Q: The site on this NlpC/P60 domain-containing protein from Alphaproteobacteria mixes greasy side chains with charged ones, many on loops. How can an 88-residue minibinder cover the former without stranding the latter?

The target: MTDRRSLRSNGRVADRSLKGQVEAESFVEPQRHRVRWPVAAIYAGSTGVNKDRELAFGEGFEVLGTEGTRLFGYATRDGYVGYVDRDALAPYSLVPTHRVIAPTYWHSEPRLKCGYEPTPMPIGARVAVATTHRDHCDWAEIDLPAADTEDTGSAVYVPMPHLMPLDPLATDPVTEAERYLGVPYLWAGNSGFGIDCSGLVQAACLACGIACPGDSDQQATELGVALPEDAPLQRNDLIFWKRHVAWVVGDGRILHANARDMAVAYEDMKAAIDRIAVSDGPVTGQRRLALG

The starting binder: DELERRLLRLVRRFQDRIVLVRYAVDYDDFDGFYRYRVVAVTRDGTLYRFSFSVRSDDPDDVVKAARLKLLFGRLIPYDGPFPFRLFD

The predicted pose of the binder on its target:
């Protein structure tokens, strides 16, 4: 129980389920919040700049307590424990219905020519769609928590072609990972603004309803079943290195967020294995998901 | 002024220690935007800022634009020279 990424206690507050197992000043029920910024960092500590992961708009965070300007808790999607800036979170109030699947902006009007500066929003954001409007394409009106009664016209809009319903779940992880082609590599990134190798794996798994931890060392032991070293690989298999992971595309290529390109890109599988062996060492494992 | 009061009321919903706001606005003929720069002050004298753009000078549109900016961001610590001209 010493992995900081999964222990729901910071020594001062702890999840109620840990009563009798850890020392803490209080044991609390988690309070679900949602991310209100386009992207919010999950920090390792109550102060400082050590970013472990990220959450995109509309993702959940289970709050256990306040620590200065940050809230301590864990990500709803995978239980990843850490600290998120207080201002990045709002109380949970609406269930998302759609996800952002393409580079987009949030607009203040449902039309091509808008008088307000739009806000960039990443692939991976979650939104609740209220209604739609037509101007050249359909525009989703995003349902936001009610503001104070003094705020009118607070709706925002996203082109419908940039959204996909959360239900039904996707069925092909590599297809979902391919939505991130060209996204810059970002250490600890989890969105279309920037993503790392394990973030790309998690994004694709979660889109398909497959439970997936946040970091590659966790994924290497938890995802699917291990394959023999010489097993023929197929689409949606995963290749692991000591500190890296890639999707098998099924045509002799892999797809990964990688440092050669500093982006999500395809690479020839044999070439990638040879190249990475020089910098990070040999393949350490291969895993196959239960797709169904 | 009336816009200052409305902006203060709005900003306090995001940071309740703010007691005062001031703003400057410029109109850019090139792209048609009014560009607002807002400075917010806490009880203990700490300064924050945010900025936004809108193609209208109607106060209702200005407040809507400010709200949209604050919904997705934070007040930025102000670390520039003290803005004496806003506090005459």
């Amino acid at each position: 129980m010493t992995d900081r990424r999964s222990l729901r206690s910071n020594g001062r507050v702890a999840d109620r389920s840990l009563k009798g197992q850890v020392e803490a000043e209080s044991f609390v029920e988690p309070q679900r919040h949602r991310v209100r910024w386009p992207v919010a960092a999950i920090y390792a500590g109550s102060t400082g700049v050590n970013k472990d992961r990220e959450l995109a708009f509309g993702e959940g965070f289970e709050v256990l307590g306040t620590e200065g300007t940050r809230l301590f808790g864990y990500a709803t999607r995978d239980g990843y424990v850490g600290y998120v800036d207080r201002d990045a979170l709002a109380p949970y109030s609406l269930v998302p219905t759609h996800r952002v699947i393409a580079p987009t902006y949030w607009h203040s009007e449902p039309r091509l020519k808008c008088g307000y500066e739009p806000t960039p929003m990443p692939i991976g954001a979650r939104v609740a769609v209220a209604t739609t409007h037509r101007d050249h394409c359909d525009w989703a009106e995003i349902d936001l928590p009610a503001a104070d009664t003094e705020d009118t016209g607070s709706a925002v809009y996203v082109p419908m072609p940039h959204l996909m319903p959360l239900d039904p779940l996707a069925t092909d992880p590599v297809t979902e990972a391919e939505r991130y082609l060209g996204v810059p590599y970002l250490w600890a990134g989890n969105s279309g603004f920037g993503i790392d190798c394990s973030g790309l794996v998690q994004a694709a798994c979660l889109a398909c309803g497959i439970a997936c931890p946040g970091d590659s060392d966790q994924q290497a032991t938890e995802l699917g079943v291990a394959l023999p070293e010489d097993a023929p690989l197929q689409r949606n298999d995963l290749i692991f290195w000591k500190r890296h992971v890639a999707w098998v595309v099924g045509d002799g290529r892999i797809l990964h967020a990688n440092a050669r390109d500093m982006a999500v890109a395809y690479e020839d599988m044999k070439a990638a294995i040879d190249r990475i062996a020089v910098s990070d060492g040999p393949v350490t494992g291969q895993r196959r998901l239960a797709l169904g | 002024d009336e816009l200052e009061r409305r902006l203060l009321r709005l900003v306090r919903r995001f940071q309740d220690r703010i007691v005062l706001v001031r703003y400057a606005v410029d109109y850019d003929d090139f792209d048609g935007f009014y560009r607002y720069r807002v400075v917010a002050v806490t009880r203990d004298g700490t300064l924050y800022r945010f900025s936004f753009s809108v193609r209208s000078d109607d106060p209702d549109d200005v407040v809507k634009a400010a709200r949209l900016k604050l919904l997705f961001g934070r007040l930025i610590p102000y670390d520039g020279p003290f803005p004496f001209r806003l506090f005459d």

A: Every structure and outcome here is computed, not measured. The starting binder has no reliable docked position, so its contacts are unknown. Each variant mutates the running best, initially this design.

Q: Would swapping it for R13→N/K64→F/F72→A, in binder helices 1 and 2, improve our hit?

A: No, a predicted setback. Two positive charges and a ring go while another ring arrives, but without a dependable pose the cause is unclear.

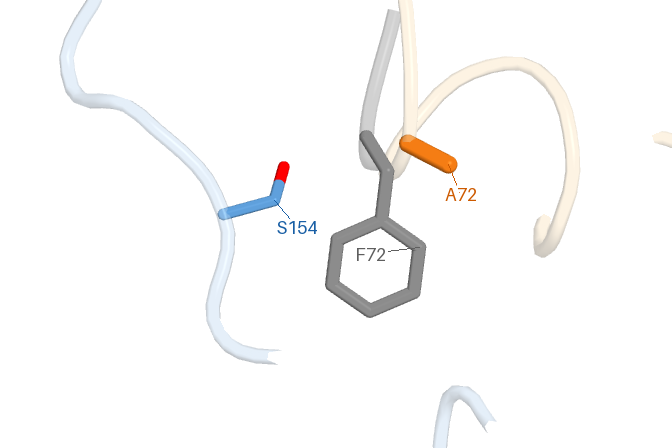
F72→A near target S154, with the old binder overlaid on the new pose; old side chains are gray, new ones orange and target residues blue. Here and below, any dashes link polar atoms that lie close in one sampled model; the text counts only contacts that most of the models share.

Q: Does L71→F, in helix 2, leave affinity intact?

A: Yes, predicted affinity is about the same. The larger side chain does not settle the docking, and the starting design stays.

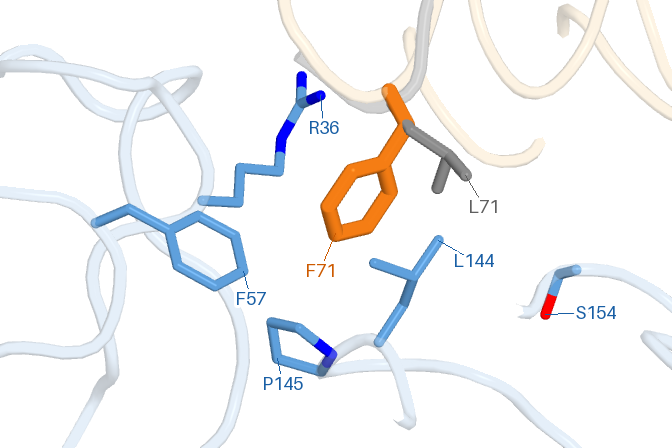
L71→F with target R36, F57, L144 and P145.

Q: Explain what F33→H/L68→T/G73→F, in strand 2, helix 2 and the following loop, does to binding.

A: It impairs predicted binding. Two greasy side chains turn polar and a flexible glycine gains a ring, but no trustworthy pose shows which matters.

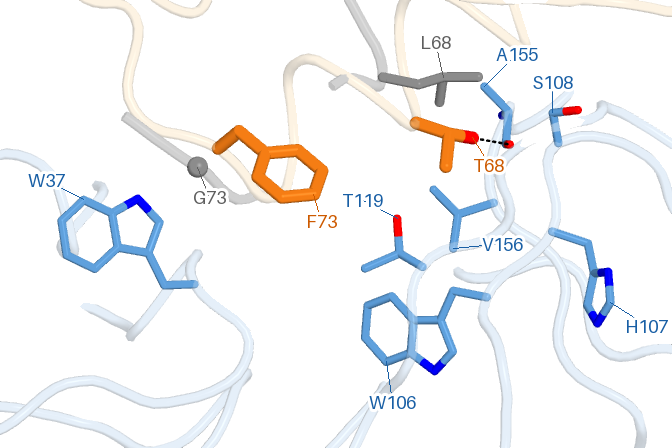
L68→T/G73→F with target W37, W106, T119 and V156.

Q: Is binding enhanced by K64→E/L71→R/F72→H, all in helix 2?

A: No, it is predicted to diminish. Docking stays uncertain, though losing hydrophobic surface could contribute.

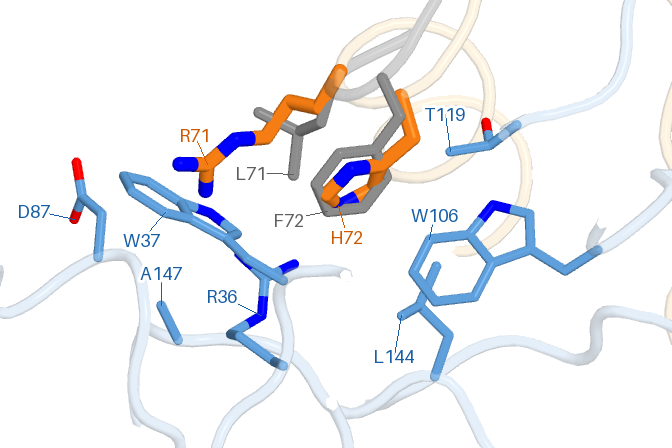
L71→R/F72→H near target R36, W106 and L144, with the old binder overlaid on the new pose.

Q: Is the loop mutation R55→M an improvement over the running best?

A: No, it is modelled as on par. Removing this charge leaves the placement unresolved, and the mutation is not kept.

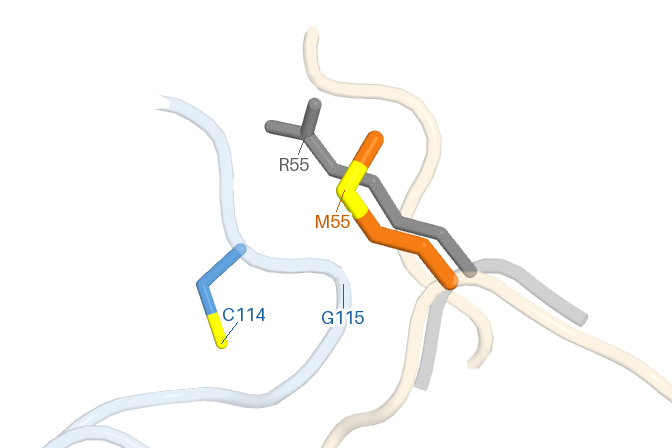
R55→M with target C114 and G115.

Q: Would F33→W/L71→G/F72→I help or hurt the interaction?

A: Hurt, by prediction. There are still no dependable contacts to explain it, though glycine removes a side chain and tends to loosen helices.

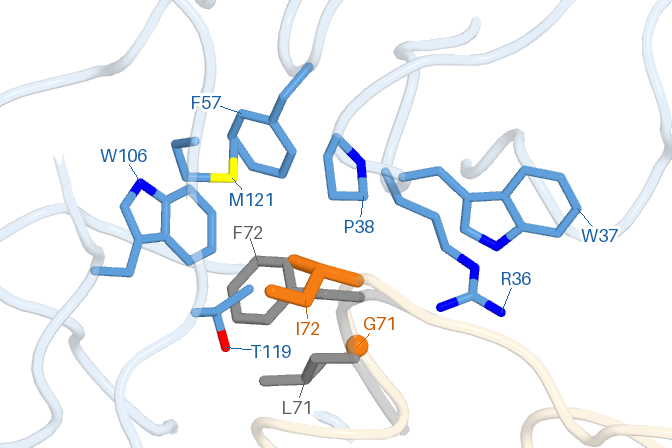
L71→G/F72→I with target R36, F57, W106 and M121.

Q: Would switching to R13→E/R67→Q/L71→R, in helices 1 and 2, improve our hit?

A: No, a computed setback. Charge changes at all three positions, and the uncertain docking singles out none.

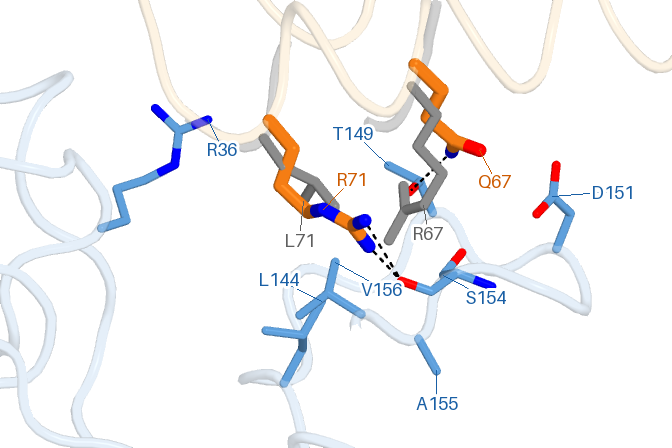
R67→Q/L71→R with target R36, L144 and D151.

Q: Does F33→W/L71→F leave affinity intact?

A: No, predicted affinity increases, and this becomes the running best, now with a credible pose. Binder W33 lies against target G115, Y116 and E117. Binder F71 rests on target R36, L144 and P145, with a backbone hydrogen bond to R36. Broad rings suit such backbone and hydrocarbon surfaces. Since L71→F alone changed little, W33 probably contributes, perhaps only alongside F71.

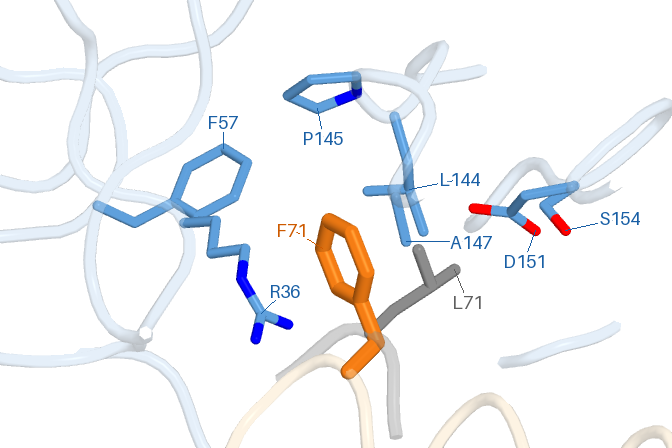
L71→F with target R36, L144 and P145.

Q: In binder helix 2, D61 hydrogen-bonds to target Y116, L68 grazes target S108, L144 and V156, and F72 nestles among target P38, F57, W106, T119, M121, L144 and V156. Explain what D61→F/L68→S/F72→W does.

A: It impairs predicted binding, and the pose becomes unreliable. Phenylalanine cannot keep the hydrogen bond, serine offers less packing, and tryptophan may overfill the pocket; any could be responsible.

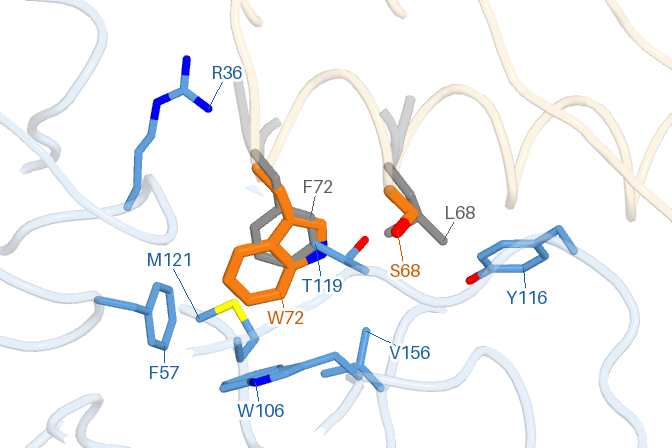
L68→S/F72→W with target F57, W106, Y116 and V156.

Q: Binder K64 leans on target Y116, while binder F71 and F72 occupy their hydrophobic sites. Is binding enhanced by K64→F/F71→L/F72→L?

A: No, it is predicted to diminish sharply, with no convincing pose left. Leucines may fill those sites less well than rings, although K64→F could share the blame.

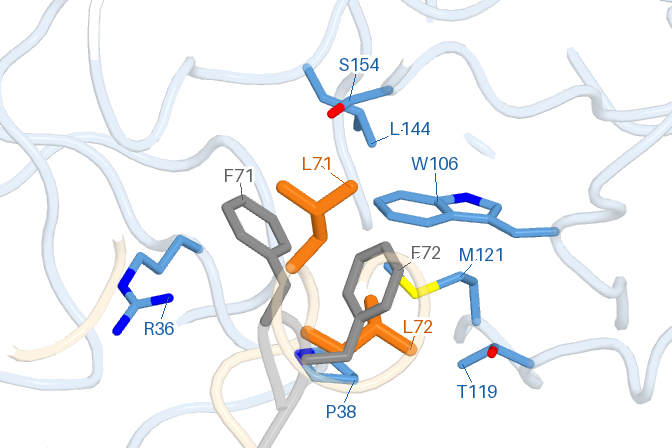
F71→L/F72→L with target R36, W106, M121 and L144.

Q: Binder F14, in helix 1, touches target R36, and binder A65, in helix 2, touches target Y116. Is F14→L/A65→V an improvement?

A: No, a predicted step backward, with docking again uncertain. Leucine may cover the arginine poorly, or branched valine may crowd the tyrosine.

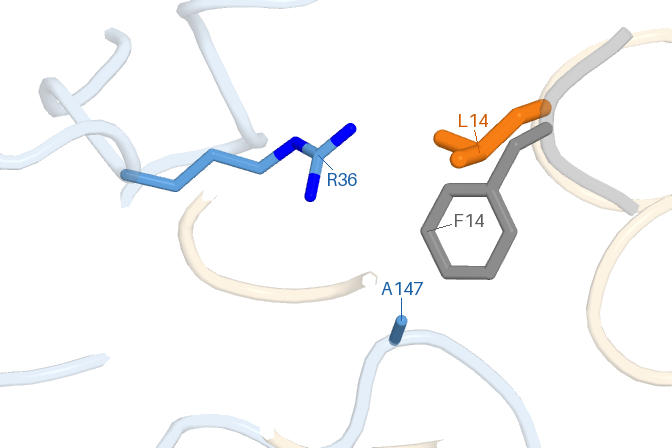
F14→L with target R36 and A147.

Q: Binder loop residue R74 rests on target W37 and forms a salt bridge with target D85. Would R74→N help or hurt?

A: Help, in the model, and it is carried forward. N74 holds no lasting target contact. Elsewhere, binder K69 gains a salt bridge to target E117, while binder R13 loses one to target E150. The binder may seat itself differently, but the contacts do not clearly explain the gain.

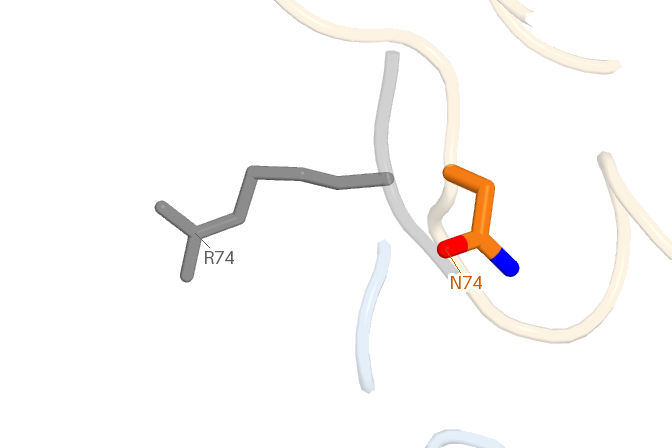
R74→N, with the old binder overlaid on the new pose and no target residue close enough to draw.

Q: Binder L68 only brushes target S108, L144, S154 and V156, binder G73 skims target W37, and N74 is free. Would adopting L68→V/G73→W/N74→P improve our hit?

A: Yes, a predicted improvement, and all three stay. V68 packs against target Y116 and V156, W73 covers target P38, T119 and P120, and P74 meets target W37. Binder L70 adds a backbone hydrogen bond to target R36. Stacking between prolines and tryptophans plausibly helps, but no mutation is isolated.

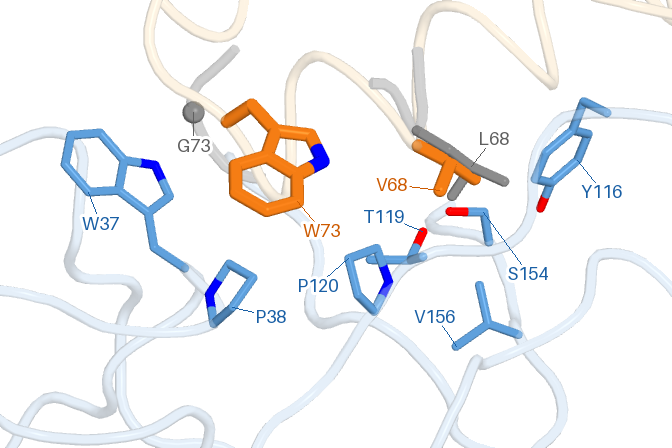
L68→V/G73→W with target P38, Y116, T119, P120 and V156.

Q: In binder strand 3, S53 hydrogen-bonds to target E117, including backbone to backbone, and V54 touches target Y116. Does S53→F/V54→T leave affinity intact?

A: No, predicted affinity drops steeply and the pose loses definition. Phenylalanine removes a hydroxyl and may obstruct the backbone pairing, while threonine puts a polar group against the tyrosine ring.

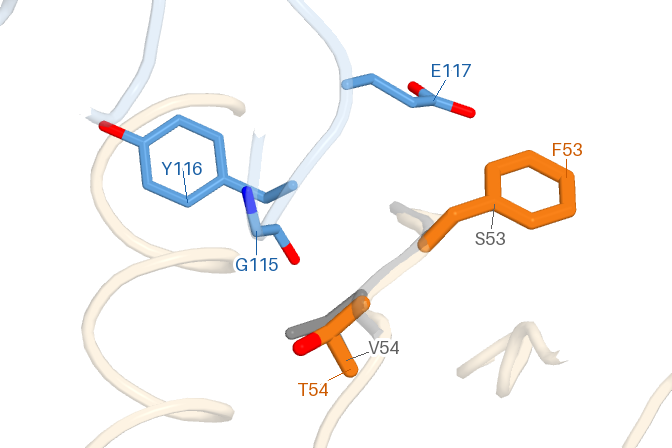
S53→F/V54→T near target G115, Y116 and E117, with the variant overlaid on the earlier design's pose.

Q: Binder P74 sits against target W37. Explain what P74→G does.

A: It greatly impairs predicted binding. G74 hardly reaches W37. Since asparagine fared well here without steady contact, lost packing may be only part of the reason; glycine probably also makes the loop too flexible.

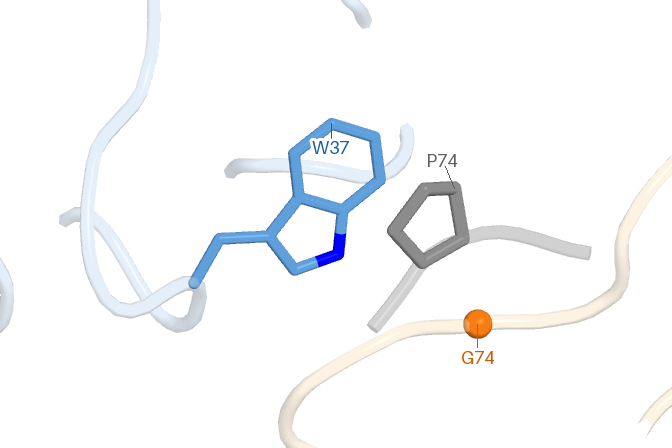
P74→G with target W37.

Q: Binder F14 touches target R36, binder V54 touches target Y116, and binder R55 lies on target G115, sharing a backbone hydrogen bond. Is binding enhanced by F14→W/V54→L/R55→M?

A: Yes, the model has it enhanced, and all three are kept. Each retains its partners, and binder K64 gains a salt bridge to target E109. Larger side chains at 14 and 54 may cover R36 and Y116 better. R55→M alone was neutral, but in a poorly docked design, so credit remains unassigned.

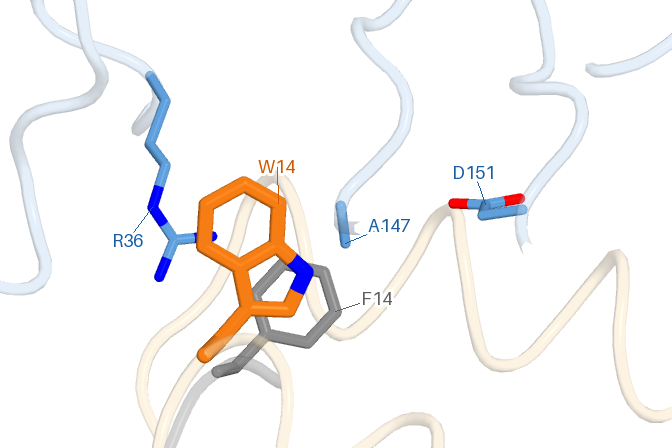
F14→W with target R36, A147 and D151.

Q: Which design is best overall?

A: This last one, with a confidently modelled interface and far better predicted binding than the start.

Its sequence: DELERRLLRLVRRWQDRIVLVRYAVDYDDFDGWYRYRVVAVTRDGTLYRFSFSLMSDDPDDVVKAARVKLFFWPLIPYDGPFPFRLFD

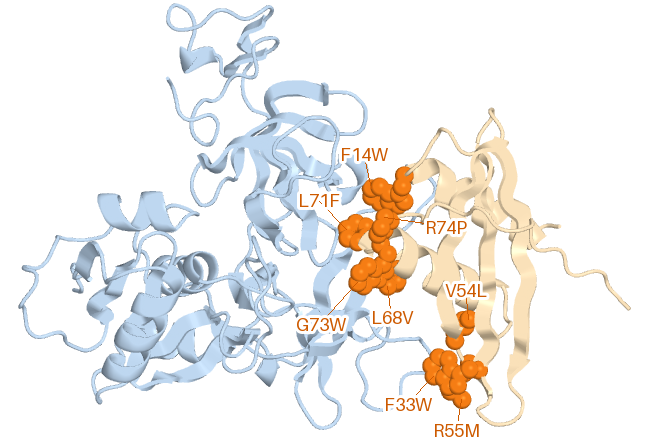
The final complex, with the target pale blue, the binder pale orange and side chains that differ from the start as orange spheres.

Q: What does this target want from a binder?

A: The predictions favor an aromatic core: binder F72 in the pocket around target F57, W106 and M121, with binder F71 and W14 against target R36. Beside it, they favor binder W73 over target P38 and P120, and a rigid proline at 74 against target W37.

Along target G115 to E117, they favor binder W33, a small polar residue at 53, a hydrophobic one at 54, and backbone hydrogen bonds from 53 and 55. Compact binder A65 and V68 fit near target Y116 and V156 respectively, and binder D61 hydrogen-bonds to Y116. Around the rim, binder K64 pairs with target E109, K69 with target E117, and R13 and R67 with target D151.

They argue most directly against glycine at 74. Replacing the rings at 71 and 72, or combining bulk at 53 with polarity at 54, also looks unfavorable, though that evidence comes from grouped mutations.